# Editing a minibinder against a cupin domain

The target was a cupin domain from Propionibacteriales.

Target sequence: MSEPVRVIREVELVASDPTSGMLRKKAFELPILWAGKVETQPGAISGWHHHDRNETSLYVVSGILRLEFDGGDGYLDAVAGDFIHVPAFTIHRESNPGDEPSVAVIAGPAAASPPSTSRTFPADQGPRRRV

Starting binder sequence: MARVDFSIEELLSLENFRRFYEAYRENDLPFTPEDKRYVEEVMRYQLKRTEGRNRARVEFLRELLENLRETEDNDGIAGILKDFLVILREEEAQ

Predicted starting complex, target first:
Amino acid sequence: MSEPVRVIREVELVASDPTSGMLRKKAFELPILWAGKVETQPGAISGWHHHDRNETSLYVVSGILRLEFDGGDGYLDAVAGDFIHVPAFTIHRESNPGDEPSVAVIAGPAAASPPSTSRTFPADQGPRRRV
Amino acid sequence: MARVDFSIEELLSLENFRRFYEAYRENDLPFTPEDKRYVEEVMRYQLKRTEGRNRARVEFLRELLENLRETEDNDGIAGILKDFLVILREEEAQ
């Protein structure tokens, strides 16, 4: 708790968890808190996943982020200015149904081990081309 | 299963599956190919029970089953089983 206040510059963000169509970058990962940024390309969709006992917050900076989740019918869309809360153990996935990149800040408590990495499958489960 | 004597139906509960998982992890035991086949069978029964009721759980469980078939390392298998515990937890919480 005696560490100095820091500003993490955007150029200092560290790429993590590479997934086709989703650029994830960490700002910091501390024993009890982590934060980062995710840019989701149009049409990209994550795999289904959860964050174990860790609750997650997101804030949408720009674009649209779509959430599908256990216990919900259909989906919810978040746009710039919106916050998203993902409860512990909630199976969910995110996607970008829009035509522009979706940019969101993510923050949450950190587990003693790295957060469970979902398998994010690239793309194209979207019907736009469901071919 | 020599180490944990549960039927498939018994392992479809959170309590019993957790005991099975913990018996391996807490004792640093590897998941054998036979353990993998058995767990796959349990997960397929859960899939059958969930189909038609919960799209998110069905799709997640299908992904877990595919990953289980492709994963051979012990830590990878353990991660998949831990994710399956979440499905069982949510099923019992209703």

All structures and effects on binding described here were computed rather than measured, and these predictions may be mistaken.

## Helices 4 and 5 and the neighboring loop

The first step changed the binder's Arg55 to Lys, in helix 4, and predicted binding was essentially unchanged. The arginine had formed a salt bridge with the target's Glu68 while lying near the positive charge of target Arg93. Lysine reproduced both features despite some movement of the binder, which suggested that either basic side chain could serve. The starting design was retained.

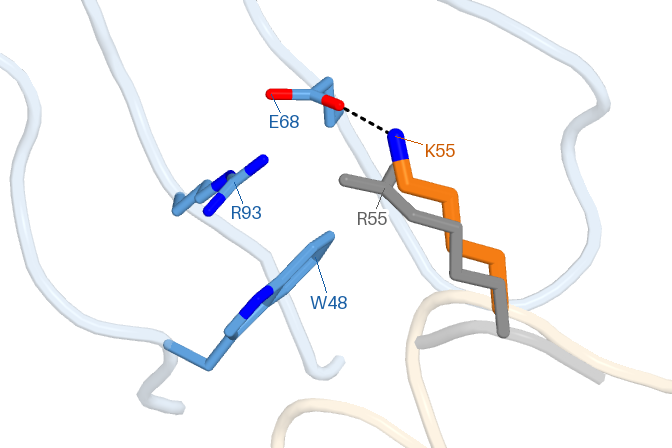
Binder Arg55 to Lys, with the old side chain in gray, the new one in orange, and target Trp48, Glu68 and Arg93 in blue. In every panel, a dashed line is a polar contact in that particular model; only those that persist from model to model count as bonds in the text.

Step 2 changed Val86 to Asp in the binder's helix 5 and brought a large predicted loss. Valine had rested against the rings of the target's His50 and Phe89, whereas the variant could not be placed reliably on the target. Burying a carboxylate is costly because it must shed water, and this patch probably offered little in return. Valine stayed.

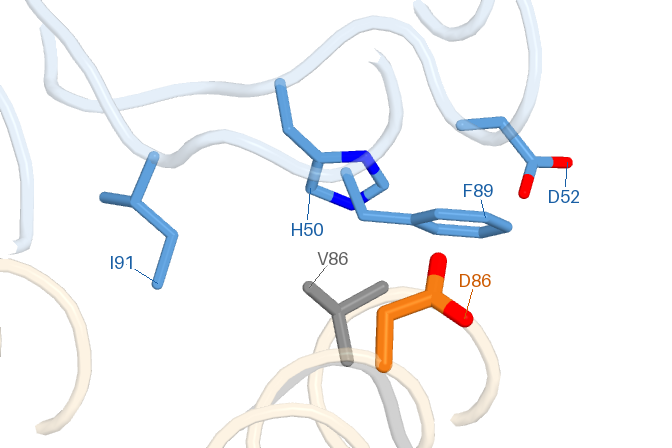
Binder Val86 to Asp, overlaid on the earlier design's pose, with target His50, Asp52, Phe89 and Ile91.

Step 3 combined Leu64 to Ile with Asn67 to Asp, both in the binder's helix 4, and predicted binding was improved. Neither residue at position 64 engaged the target consistently. Asn67 had grazed the target's Arg119, and an aspartate might be attracted to that positive charge, but in the new arrangement Asp67 had no regular partner. The contacts therefore did not explain the gain, and neither edit could be credited alone. Both were carried forward.

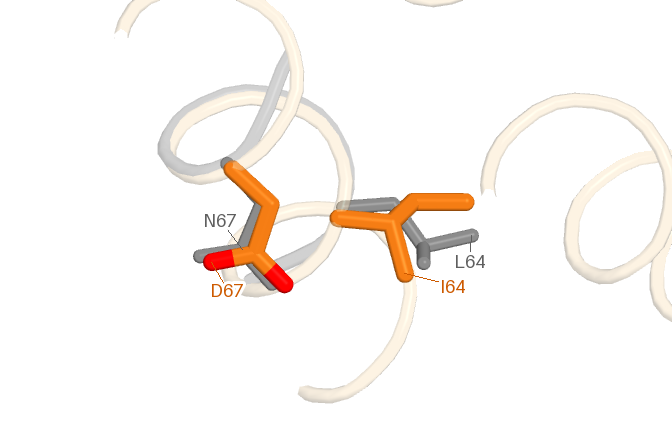
Binder Asn67 to Asp and Leu64 to Ile, with the old binder overlaid on the new pose.

In step 4, the binder's Asn54 to Gly, in the loop just before helix 4, gave a predicted gain. Asparagine had made a hydrogen bond to the target's Asp70, which glycine only brushed. In the repositioned binder, however, the backbone of Arg57 was hydrogen-bonded to that aspartate. Glycine has no side chain and allows unusual backbone angles, so it may have helped the start of the helix settle against target Asp70. This variant became the best design so far.

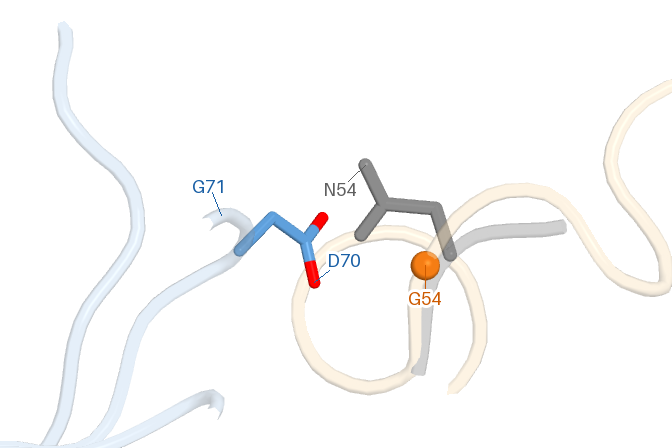
Binder Asn54 to Gly beside target Asp70 and Gly71.

## The surface around target Trp48 and Asp70

Step 5 changed Glu63 to Asn in the binder's helix 4, and the variant ranked lower than the best design so far. Glutamate had lain against the target's Trp48, but asparagine scarcely reached it. With one fewer methylene group, the new side chain probably offered less surface to the indole ring. The edit was dropped.

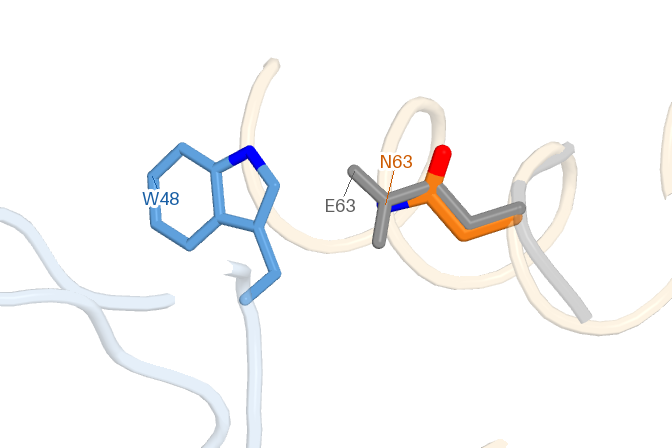
Binder Glu63 to Asn near target Trp48, with the old binder overlaid on the new pose.

Step 6 paired the binder edits Arg57 to Tyr, in helix 4, and Lys82 to Ala, in helix 5. Predicted binding was reduced. Arg57 had held the target's Asp70 through a salt bridge and a backbone hydrogen bond, while tyrosine merely skimmed target Asp70 and Ile91. Alanine gave up the salt bridge from Lys82 to target Asp52.

As the binder moved, its Arg53 took up a salt bridge with target Asp70, but its Glu59 lost one with target Arg93 and its Val86 parted from target Ile91. The lost charge pairs plausibly contributed, although the two edits could not be judged separately. Neither was kept.

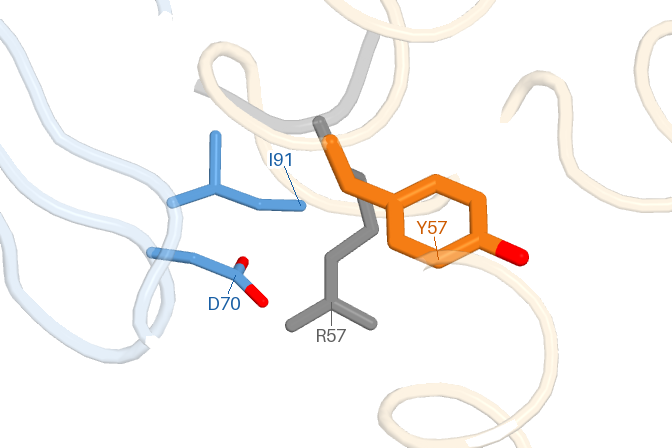
Binder Arg57 to Tyr with target Asp70 and Ile91.

In step 7, the binder received Arg57 to Glu together with Asp75 to Asn in helix 5, a combination predicted to destabilize the complex greatly. No dependable arrangement of the two proteins emerged. Asp75 had lacked a consistent target partner, so the likelier cause was the negative charge now facing the target's Asp70, though that edit was not tested alone. Both were discarded.

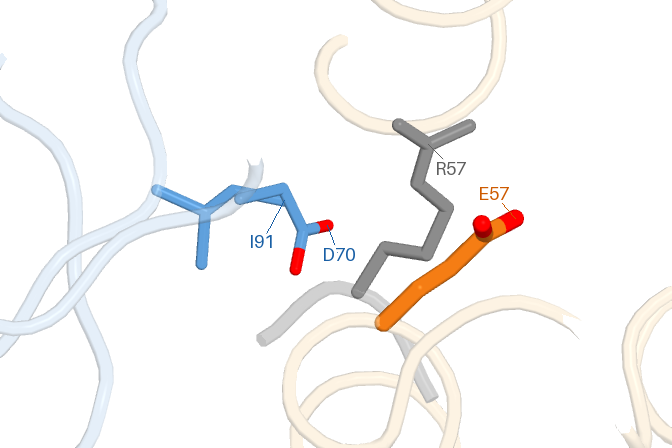
Binder Arg57 to Glu, overlaid on the earlier design's pose, with target Asp70 and Ile91.

Step 8 changed the binder's Tyr21 to Asp in helix 2 and Phe60 to Leu in helix 4. This variant ranked far lower and was set aside. Phe60 had nestled among the target's Trp48, His50 and Ile91, and after the edits the binder's position was uncertain. Leucine is hydrophobic but lacks the broad, flat face that suits neighboring rings. Tyr21 had no persistent contact with the target, yet a charge there could also have disturbed the binder's own fold.

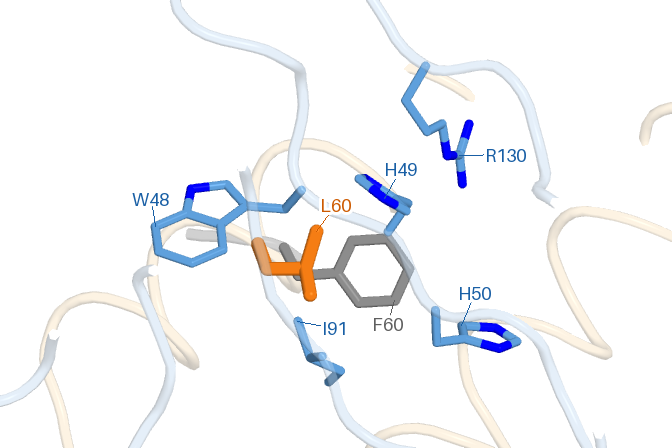
Binder Phe60 to Leu, overlaid on the earlier design's pose, with target residues including Trp48, His50 and Ile91.

Step 9 made the single binder edit Phe60 to Val, and predicted binding was sharply reduced. Again no reliable complex was obtained. This time the loss could be assigned to position 60, where a small branched side chain was probably unable to span the target's Trp48, His50 and Ile91. Phenylalanine was retained.

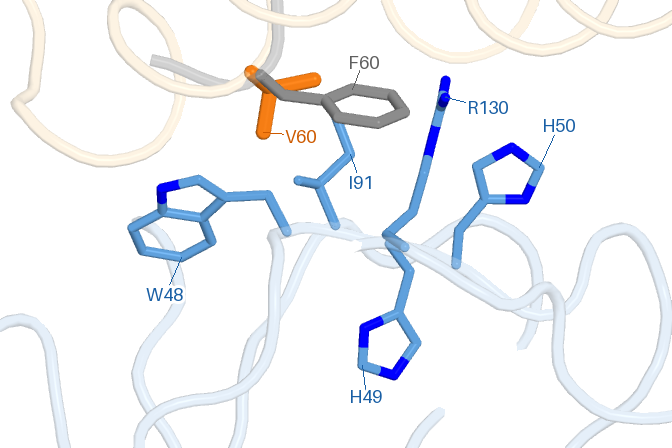
Binder Phe60 to Val, overlaid on the earlier design's pose, with target residues including Trp48, His50 and Ile91.

## The periphery at helices 2 and 5

Step 10, Tyr24 to Lys in the binder's helix 2, produced a large predicted loss. The binder sat differently, but neither side chain made lasting contact with the target, so the contacts offered no explanation. The tyrosine may have supported the binder's own structure, and it was left in place.

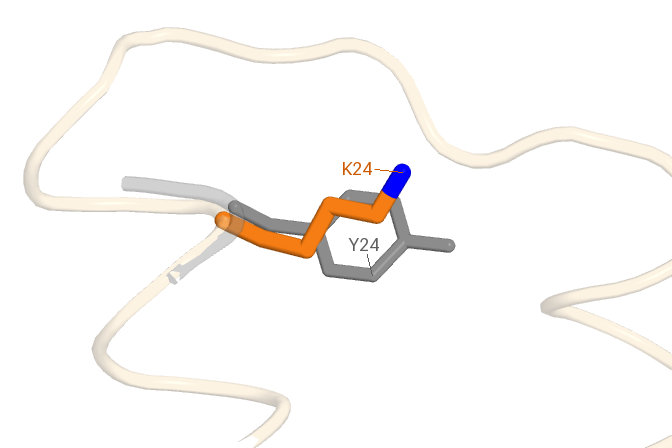
Binder Tyr24 to Lys, with the old binder overlaid on the new pose.

Changing the binder's Lys82 to Glu in step 11 was predicted to destabilize the complex. The salt bridge to the target's Asp52 disappeared, and glutamate found no replacement partner. A charge reversal both removes an attraction and introduces a possible repulsion, so this result did not show that the bridge itself was needed. The edit was not adopted.

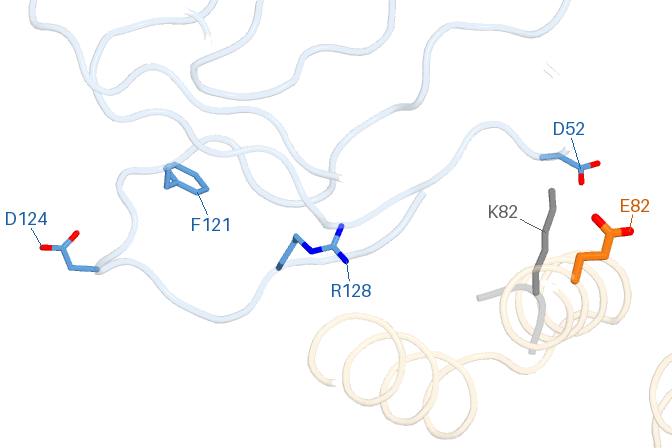
Binder Lys82 to Glu with target Asp52, Phe121, Asp124 and Arg128.

With Arg25 to Tyr in the binder's helix 2, the design of step 12 ranked higher. Arginine had made no regular contact with the target, and tyrosine made only a glancing one with target Arg130 as the binder resettled. Removing a positive charge near the target's arginine-rich tail may have helped, but so light a contact did not fully account for the gain. The edit joined the best design so far.

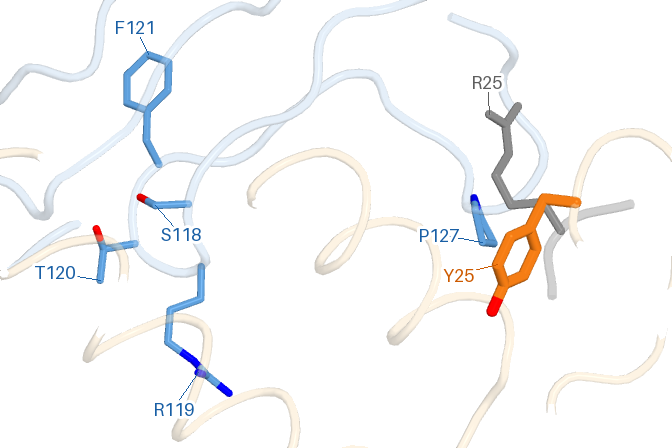
Binder Arg25 to Tyr with target Ser118, Arg119, Thr120, Phe121 and Pro127.

## The charged rim and the patch at target Phe89 and Ile91

Step 13 changed Glu90 to Phe in the binder's helix 5, and predicted binding was reduced. Although glutamate lay near the negative charge of the target's Asp70, it also leaned on target Ile91 and hydrogen-bonded to that residue's backbone. Phenylalanine instead lay against target Phe89 and Thr90, while binder Ala56 and Glu66 picked up contacts with target Asp70 and Arg128, respectively. These additions apparently did not repay the loss of a hydrogen bond that a phenyl ring could not replace. Glutamate stayed.

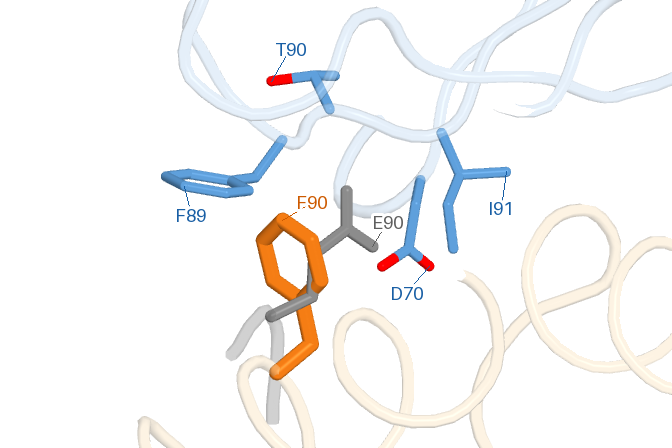
Binder Glu90 to Phe with target Asp70, Phe89, Thr90 and Ile91.

Step 14 combined the binder's Arg44 to Lys, in helix 3, with Arg55 to Lys, and the variant ranked about level with the best design so far. Position 44 had no consistent target partner in either form. Lys55 preserved the salt bridge to target Glu68 and a backbone hydrogen bond to target Asp70, remained near target Arg93, and added contact with target Trp48. Binder Asp83 also gained a salt bridge to target Arg128. The extra contacts brought no clear advantage, and neither edit was carried forward.

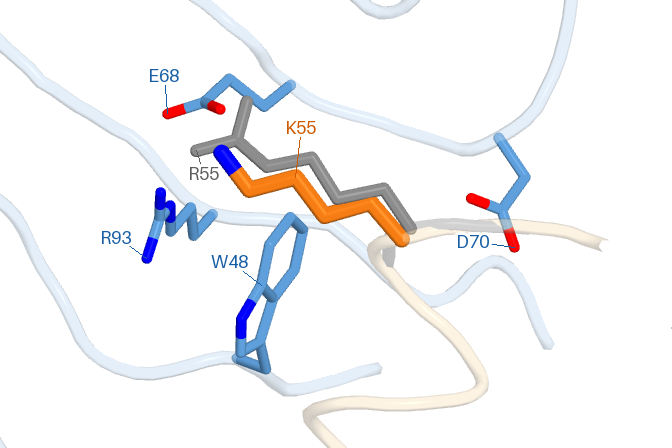
Binder Arg55 to Lys with target Trp48, Glu68, Asp70 and Arg93.

In step 15, the binder edits Glu51 to Lys, in the loop before helix 4, and Lys82 to Ala left predicted binding about the same. Position 51 did not engage the target before or after. By this stage Lys82 only grazed the target's Asp52 and Arg129, so alanine had little to lose. A neutral residue thus seemed tolerable at position 82, at least in this design and alongside Lys51. The best design so far stood.

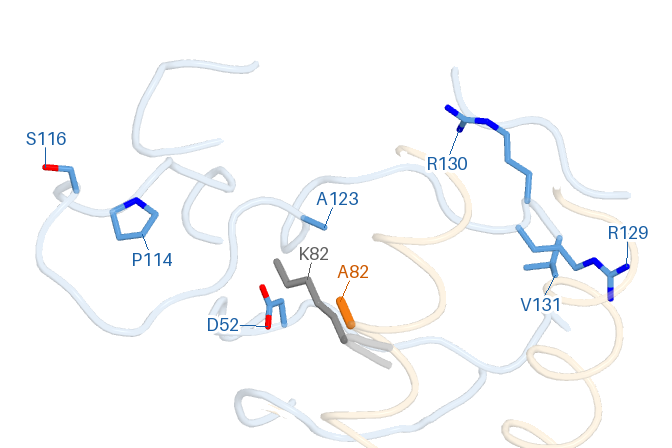
Binder Lys82 to Ala with target residues including Asp52, Arg129 and Arg130.

Step 16 changed the binder's Asp35 to Glu, in helix 3, and Val86 to Ala, with a large predicted loss. Neither acidic residue at position 35 had a regular target contact. Valine had spanned the target's His50, Phe89 and Ile91, but alanine reached only His50. The displaced binder gained contacts through Ala56, Phe60 and Glu63, yet its residues 55 to 57 lost their backbone hydrogen bonds to target Asp70. Together with step 2, this suggested a need for nonpolar bulk at position 86, although the alanine edit was not isolated. The pair was rejected.

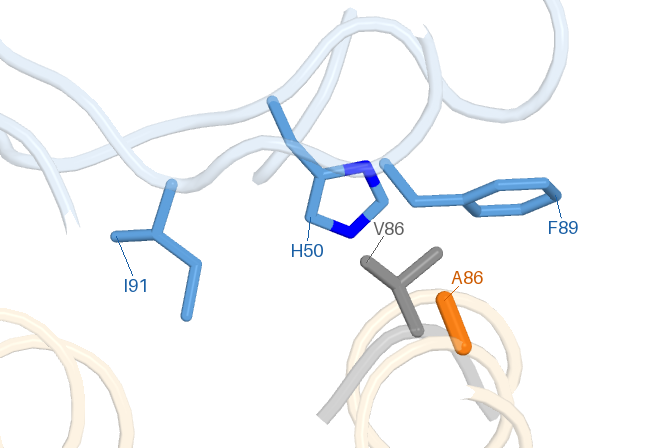
Binder Val86 to Ala with target His50, Phe89 and Ile91.

Step 17 introduced Leu85 to Trp and Ile87 to Trp in the binder's helix 5, and the design ranked much lower. Leu85 had made no lasting target contact, and Ile87 had just reached the target's Ile91. The tryptophans pressed against target Phe89 and Ile91, respectively, and binder Lys82 and Asp83 formed salt bridges with target Asp52 and Arg128.

However, binder Arg55 and Ala56 lost their backbone hydrogen bonds to target Asp70, and Ala56 now rested against that aspartate instead of target Phe69. The bulky rings may have levered helix 4 out of its seat. Neither edit was kept.

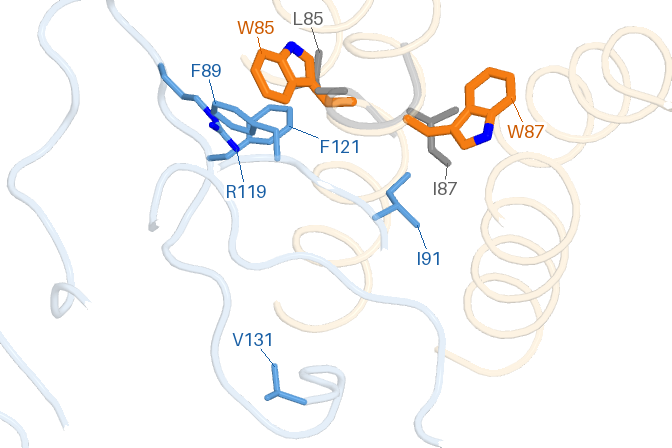
Binder Leu85 to Trp and Ile87 to Trp with target residues including Phe89 and Ile91.

## The interface as a whole

The best design overall came from step 12 and ranked far higher than the start. It carried Arg25 to Tyr, Asn54 to Gly, Leu64 to Ile and Asn67 to Asp. Its interface was predicted with confidence and included a salt bridge from binder Asp67 to target Arg119, which had not been evident when that edit was made.

Final binder sequence: MARVDFSIEELLSLENFRRFYEAYYENDLPFTPEDKRYVEEVMRYQLKRTEGRGRARVEFLREILEDLRETEDNDGIAGILKDFLVILREEEAQ

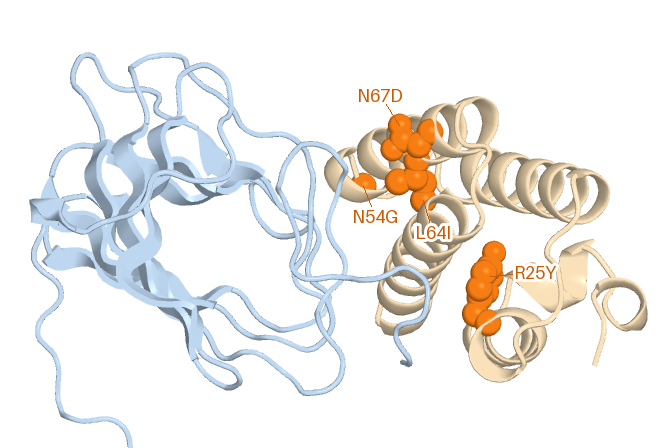
The final complex, with the target in pale blue, the binder in pale orange, and side chains that differ from the start as orange spheres.

The predictions favored an interface carried by binder helices 4 and 5. At its center were an aromatic ring at position 60, against target Trp48, His50 and Ile91, and a nonpolar side chain such as valine at 86, against target His50, Phe89 and Ile91. Around them, binder Glu59 contacted target Trp48, and binder Asp83 and Arg89 met target His50 and Phe89, although those binder positions were never varied. Glutamate was preferred to asparagine at 63 and to phenylalanine at 90.

At the start of helix 4, the predictions favored glycine at 54 and a backbone at 55 to 57 placed to hydrogen-bond with target Asp70. Either arginine or lysine at 55 suited target Glu68, and arginine at 57 suited target Asp70. The predictions argued against a small side chain at binder position 60, negative charge at 82 or 86, and lysine in place of Tyr24. With less certainty, because the edits came in pairs, they also argued against replacing Arg57, shrinking Val86, or crowding positions 85 and 87 with tryptophans.